# Substitutions in a minibinder against a PemK/MazF family toxin

The starting design is a 93-residue minibinder that lays its third and fourth helices across a loop-rich surface of a type II toxin-antitoxin system PemK/MazF family toxin from an Armatimonadota bacterium. All structures and binding effects here are computed, not measured.

Target: MRRDRSVQPPDIGEVWWVDVPYSSEQGSKKRPVVVVSIPDYFRCRKDVIVLEISSAVEKANCDTDYILHDWRDAGLEKPSFVKCNPITVFYGELQTYIGRLSDDDLNEVRNRLRKALGFE

Starting design: QRRRRSDDDDEDEDEMIEFFAKILGKDFTEASLKKIEDYLEKKNLEGNVKARYIVSKLKRELRSSDPETRKQIKADIREVVAILIEARRERRQ

The predicted pose of the binder on its target:
Amino acid sequence: MRRDRSVQPPDIGEVWWVDVPYSSEQGSKKRPVVVVSIPDYFRCRKDVIVLEISSAVEKANCDTDYILHDWRDAGLEKPSFVKCNPITVFYGELQTYIGRLSDDDLNEVRNRLRKALGFE
Amino acid sequence: QRRRRSDDDDEDEDEMIEFFAKILGKDFTEASLKKIEDYLEKKNLEGNVKARYIVSKLKRELRSSDPETRKQIKADIREVVAILIEARRERRQ
Repeated sequence: MRRDRSVQPPDIGEVWWVDVPYSSEQGSKKRPVVVVSIPDYFRCRKDVIVLEISSAVEKANCDTDYILHDWRDAGLEKPSFVKCNPITVFYGELQTYIGRLSDDDLNEVRNRLRKALGFE
Repeated sequence: QRRRRSDDDDEDEDEMIEFFAKILGKDFTEASLKKIEDYLEKKNLEGNVKARYIVSKLKRELRSSDPETRKQIKADIREVVAILIEARRERRQ
């Protein structure tokens, strides 16, 4: 279900279901993502920048991967980690609002994103 | 994934998972946390993503005075460790 507030843009820390295309031509996969772009970016581009979330925590091997502490409170059903692999999605691809990361988890995600992008 | 894992990295992580499995069956104290941190330092595993998660969760448990919160944190840790153990078994077969 889409969020009832259609005039409120997606904001940093929000967790959504989206369709994320595979590299394969054969399809896409529905995945949870966390928004890391600000509302003004959405207002300008009608896009959001997101990071993928995966329940395969055993594959969280990169220094910039972050296993969520409060995944349940964020609306996720399983232990999950955030990849720091920003992708741009069109706002129409945001299917269902799931929830929001805790402040602690969001801070840790943003720290790892900063490192992945080469900011100190 | 840009960084590739070596066979030595997988072996070190597998040993760490076994260590966590042995320790997680007991009540945790500050002394238990210190043993874990000493192990990770000795093995140069302080930067391992799974290790950082486990240590951070254990610190949260020790800081909590609410028994139900501590119980939930232990359950969260055990759920993650079970996933890691299963993934390890699949690699070994």

Helix 3 follows the target loop from Glu58 to Asp70, while helix 4 covers target Val57, Glu58, Arg72 and Pro79. Each variant is built on the running best and compared with it. Substituted residues always belong to the binder.

## The loop around target Asn61 and the Pro79 patch

The first variant combines Arg5 to Met with Tyr53 to Gly. Arg5, in a loop, hydrogen-bonds to target Asn61, and Tyr53, in helix 3, rests against target Ile67 and His69. The pair ranks far worse, with no reliably modelled complex. Losing the aromatic ring could hollow out the interface, but either substitution may be responsible.

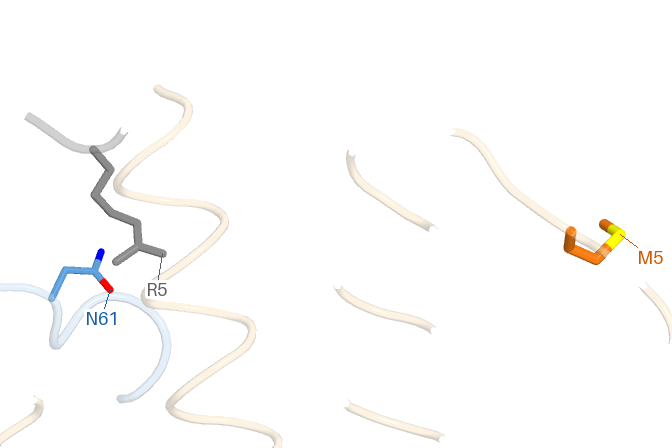
Arg5 to Met near target Asn61, overlaid on the earlier pose, with the old side chain gray, the new one orange and target residues blue. These views use one predicted model apiece and draw its polar contacts as dashes; only those that persist from model to model count as bonds in the text.

Ile83 to Arg changes a helix 4 residue lying against target Val57 and Pro79. Predicted affinity is about the same. Arginine keeps the Val57 contact but loses Pro79, so its long carbon stem may partly stand in for isoleucine.

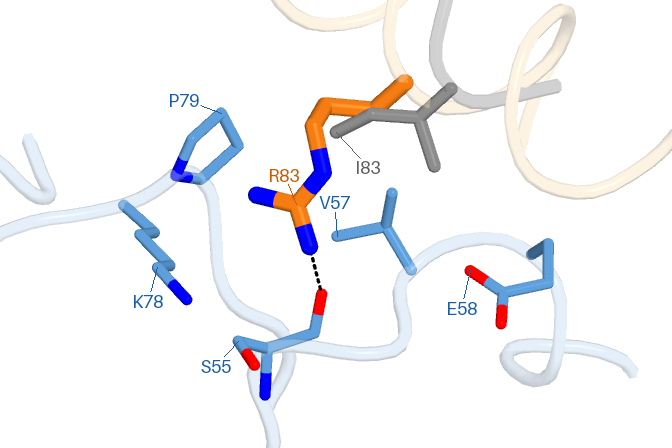
Ile83 to Arg, with target Val57, Glu58 and Pro79.

Next come Gly47 to Lys and Val49 to Pro. Gly47, in a loop, grazes target Asp63, while Val49, early in helix 3, touches target Ala60 and Ile67. Predicted affinity increases, and this becomes the running best. Lys47 leans on Asp63, and Pro49 nestles among target Ala60, Asn61, Cys62 and Asp65. Proline often suits a helix's first turn and may steady it here, though this variant cannot separate the two effects.

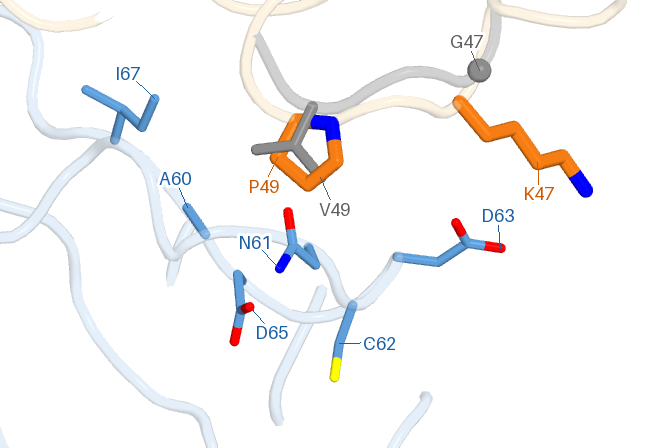
Gly47 to Lys and Val49 to Pro, with target Ala60 through Asp63, Asp65 and Ile67.

## Helix 3 along target Glu58 to Asp70

Lys50 to Arg alters a side chain that lies along target Glu58 and hydrogen-bonds to its backbone and to target Asn61. Computed binding goes down sharply, and no dependable pose emerges. Since the charge is preserved, the likely problem is shape: arginine's broad, flat tip may not fit where lysine's compact one does.

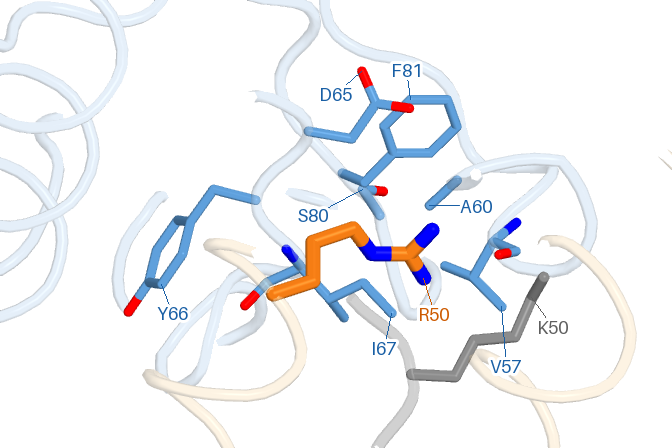
Arg in place of Lys50, overlaid on the earlier pose near target Val57, Ala60, Asp65 and Ile67.

Pro49 to Val is paired with Arg60 to Lys. Pro49 sits in the target's Ala60 to Asp65 stretch, while Arg60 touches target His69 and forms salt bridges with target Asp70 and Asp104. The variant ranks far worse and cannot be placed with confidence. Weakening both ends of the helix may be too much, but the size of the drop is unexplained, given that the starting design accommodates Val49.

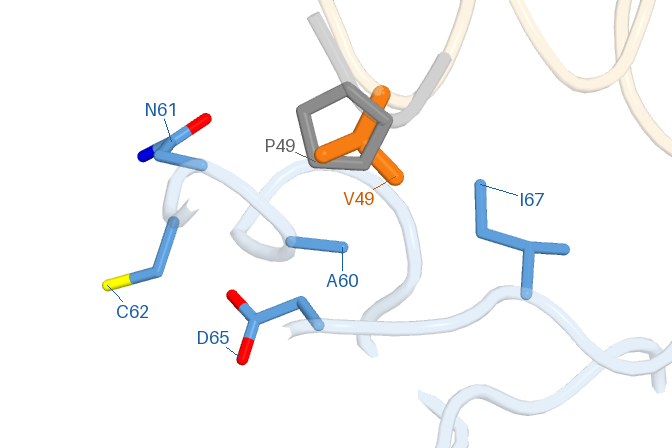
Pro49 to Val, with target Ala60, Asn61, Cys62, Asp65 and Ile67.

Another variant joins Lys50 to Gly with Ser56 to Gln, removing the side chain that engages target Glu58 and Asn61 and enlarging one that hydrogen-bonds to target His69. Predicted affinity is much lower. Gly50 only brushes target Ile67, while Gln56 keeps the His69 bond and presses against that ring. The loss of lysine's hydrogen bonds is a plausible cause, although Gln56 could contribute.

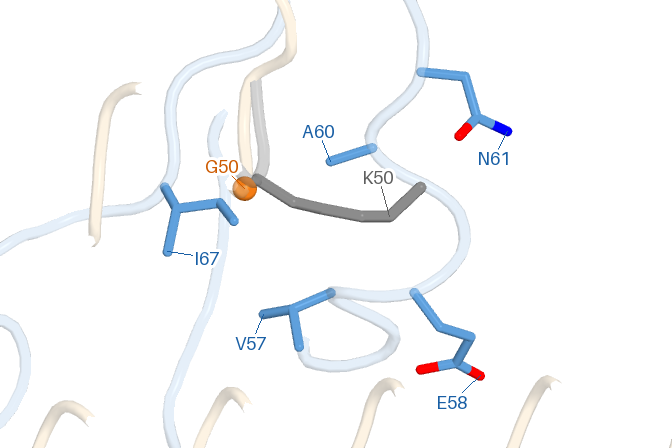
Lys50 to Gly, with target Val57, Glu58, Ala60, Asn61 and Ile67.

Lys47 to Gly and Arg52 to Gln change a residue touching target Asp63 and one close to the like charges of target Arg112 and Lys115. Together they are predicted to be harmless, and the running best stays. Gly47 hardly reaches Asp63, while Gln52 hydrogen-bonds to Arg112. Either both effects are small or they cancel.

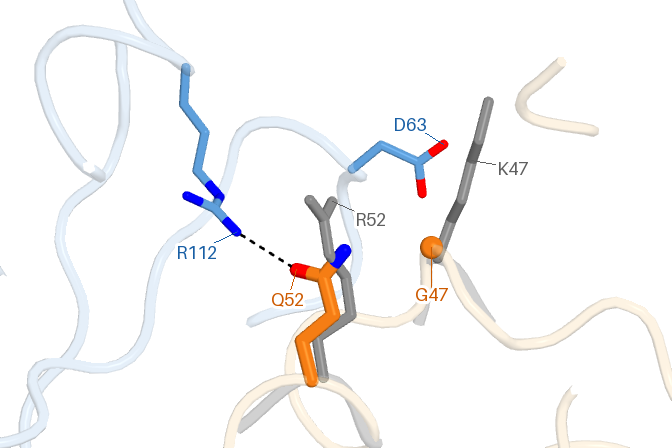
Lys47 to Gly and Arg52 to Gln, with target Asp63 and Arg112.

## Around target Arg72, Asp63 and Glu58

Asp76 to Gly removes a helix 4 carboxylate that forms a salt bridge with target Arg72. Predicted affinity decreases. Gly76 makes no lasting target contact, which suggests that the charge pair matters, although glycine may also loosen the helix.

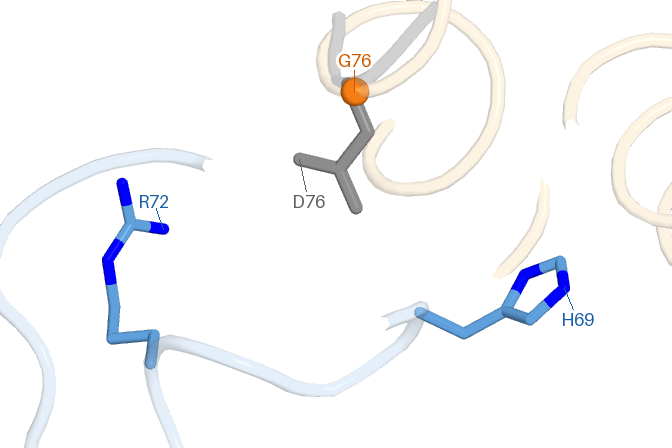
Asp76 to Gly, with target His69 and Arg72.

Lys47 to Asn shortens and neutralizes the loop residue resting on target Asp63. Computed binding is essentially unchanged, although Asn47 scarcely meets Asp63. Lysine thus seems dispensable, pointing to Pro49 as the likelier source of the earlier gain.

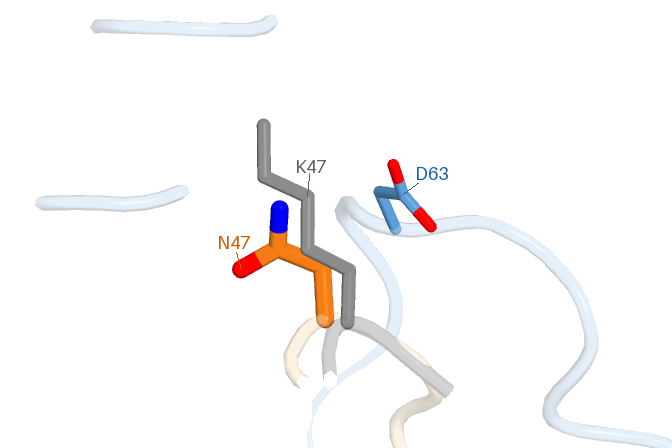
Lys47 to Asn, beside target Asp63.

Leu84 to Lys puts a positive charge where helix 4 lies against target Glu58. The substitution is predicted to be very harmful. Lys84 forms no salt bridge and only skims Glu58, and binder Lys50 also loses its close packing there. Leucine probably supplies a nonpolar rest for the glutamate's carbon stem, a role that an opposite charge does not fill.

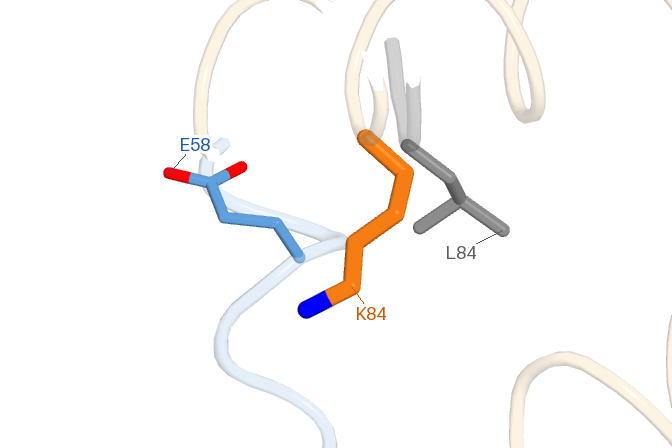
Leu84 to Lys, beside target Glu58.

## Facing target His69

Ser56 to Gly removes the helix 3 hydroxyl that hydrogen-bonds to target His69. Computed binding goes up, so Gly56 joins Lys47 and Pro49 in the running best. Glycine makes only faint contact with His69, and binder Tyr53 now reaches target Leu68. Less bulk may let the helix settle closer, but the contacts do not fully explain the gain.

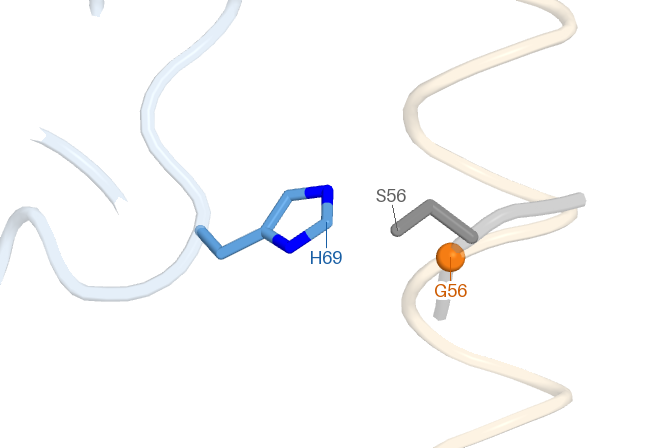
Ser56 to Gly, beside target His69.

Arg60 to Lys, now on its own, changes the residue touching target His69 and bridging to target Asp70 and Asp104. It ranks about the same and is not kept. Lys60 loses the salt bridges but hydrogen-bonds to His69, which may compensate. Binder Tyr53 also lets go of target Leu68, so that contact seems inessential.

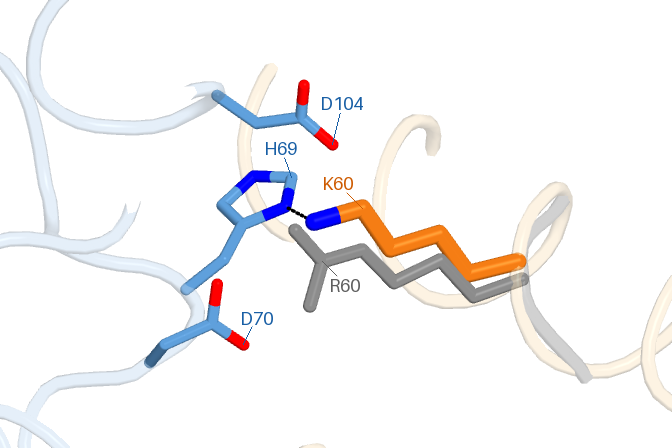
Arg60 to Lys, with target His69, Asp70 and Asp104.

Lys57 to Met replaces a helix 3 residue that lies against target His69 and hydrogen-bonds to its backbone. Predicted affinity holds steady. Met57 retains the packing without the bond, suggesting that a long side chain against the histidine is enough.

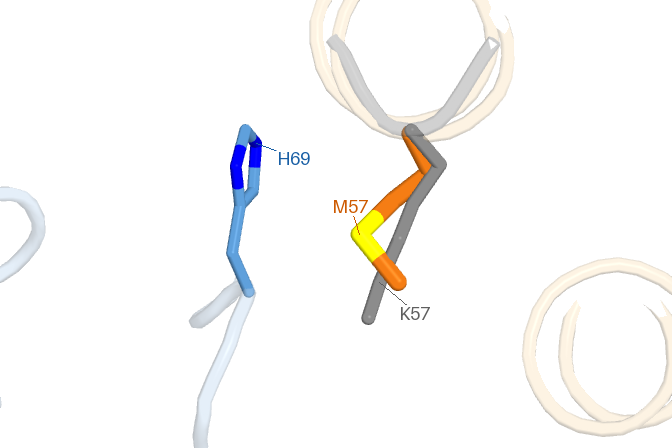
Lys57 to Met, beside target His69.

## Target Pro79, Arg112 and Arg72, and binder helix 1

Glu79 to Trp places a large ring where the binder's helix 4 meets the target's Pro79. The variant ranks far worse, and its position on the target is uncertain. Tryptophan often stacks well on proline, but here it probably lacks room.

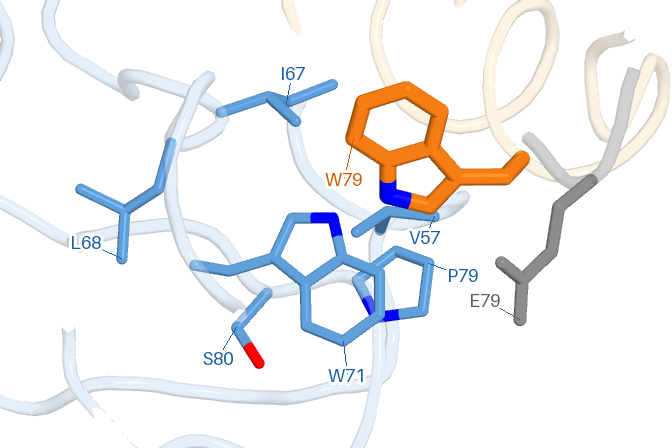
Trp in place of Glu79, overlaid on the earlier pose near target Val57, Ile67, Leu68, Trp71 and Pro79.

Arg52 to Gln is combined with Arg60 to Lys, changing the positive charge near target Arg112 and the salt-bridge partner of target Asp70 and Asp104. The combination is predicted to be harmless. Gln52 hydrogen-bonds to Arg112 and Lys60 to target His69, so both positions appear to accept alternative polar contacts.

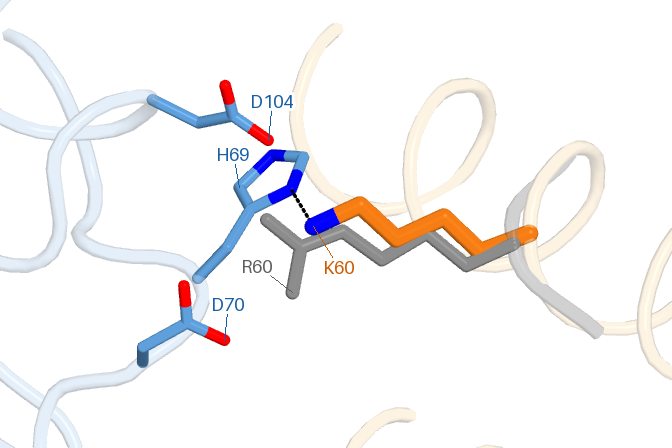
Arg60 to Lys, with target His69, Asp70 and Asp104.

Asp12 to Leu changes a helix 1 residue with no persistent target contact. The ranking is effectively level. Leu12 also stays clear of the target, which probably explains the indifference.

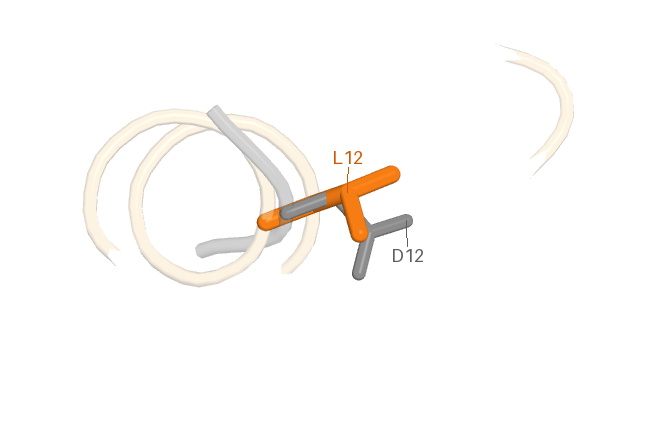
Asp12 to Leu, with no target residue close enough to draw.

Arg52 to Asp reverses the charge next to target Arg112. Computed binding stays about where it is. Asp52 does form a salt bridge with Arg112, but binder Lys47 now lies near the like charge of target Lys115. That may offset the benefit, or charge pairing at this spot may simply be worth little.

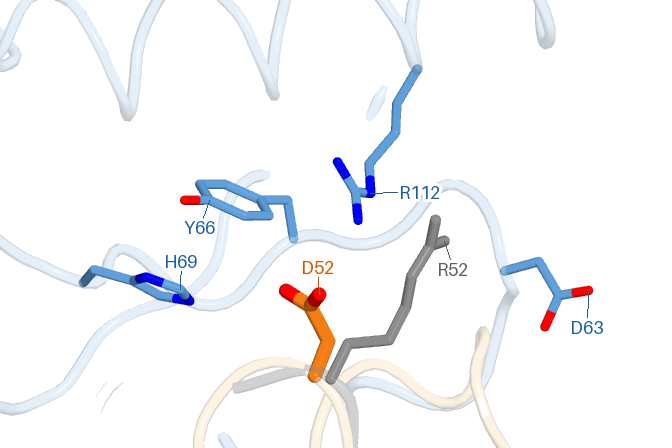
Arg52 to Asp, with target Asp63, Tyr66, His69 and Arg112.

Asp76 to Gln swaps the salt-bridge partner of target Arg72 for a neutral amide. Predicted affinity is far lower. Like glycine, glutamine holds no stable target contact, and because it suits helices well, the missing charge is the likelier shared cause. The contacts do not show why glutamine costs more.

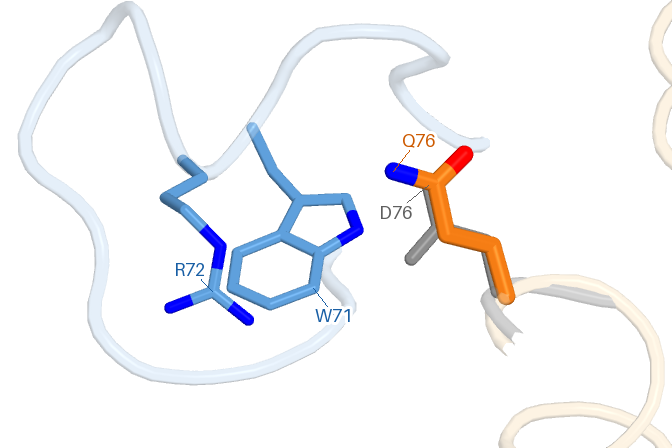
Asp76 to Gln, with target Trp71 and Arg72.

## What this target wants from a binder

The best design overall carries Gly47 to Lys, Val49 to Pro and Ser56 to Gly. It ranks better than the start, and its interface is predicted with confidence.

Final design: QRRRRSDDDDEDEDEMIEFFAKILGKDFTEASLKKIEDYLEKKNLEKNPKARYIVGKLKRELRSSDPETRKQIKADIREVVAILIEARRERRQ

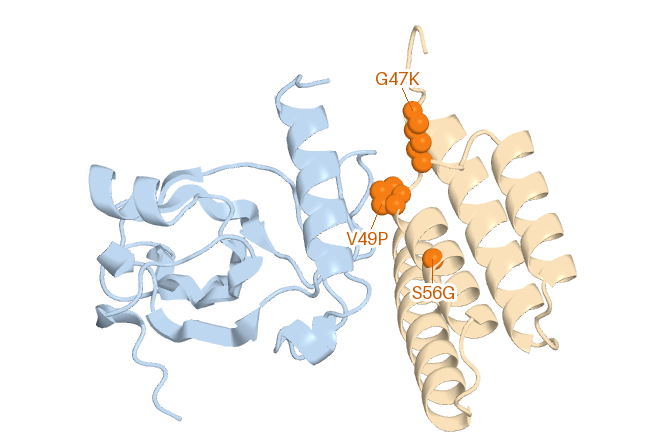
The final complex, with the target pale blue, the binder pale orange and side chains that differ from the start as orange spheres.

On helix 3, the predictions favor lysine at 50 to hydrogen-bond with the target's Glu58 to Asn61 loop, glycine at 56 beside target His69, and probably proline at 49. Tyr53 covers target Ile67 to His69 and looks worth keeping, though it is never changed alone. On helix 4, they favor aspartate at 76 opposite target Arg72, leucine at 84 against target Glu58, and glutamate over a bulky ring at 79.

Binder positions 47, 52, 57, 60 and 83 tolerate the alternatives tried, apart from Lys60 when paired with Val49, and a new salt bridge at 52 brings no predicted gain. The predictions argue against arginine at 50, an uncharged residue at 76, tryptophan at 79 and lysine at 84.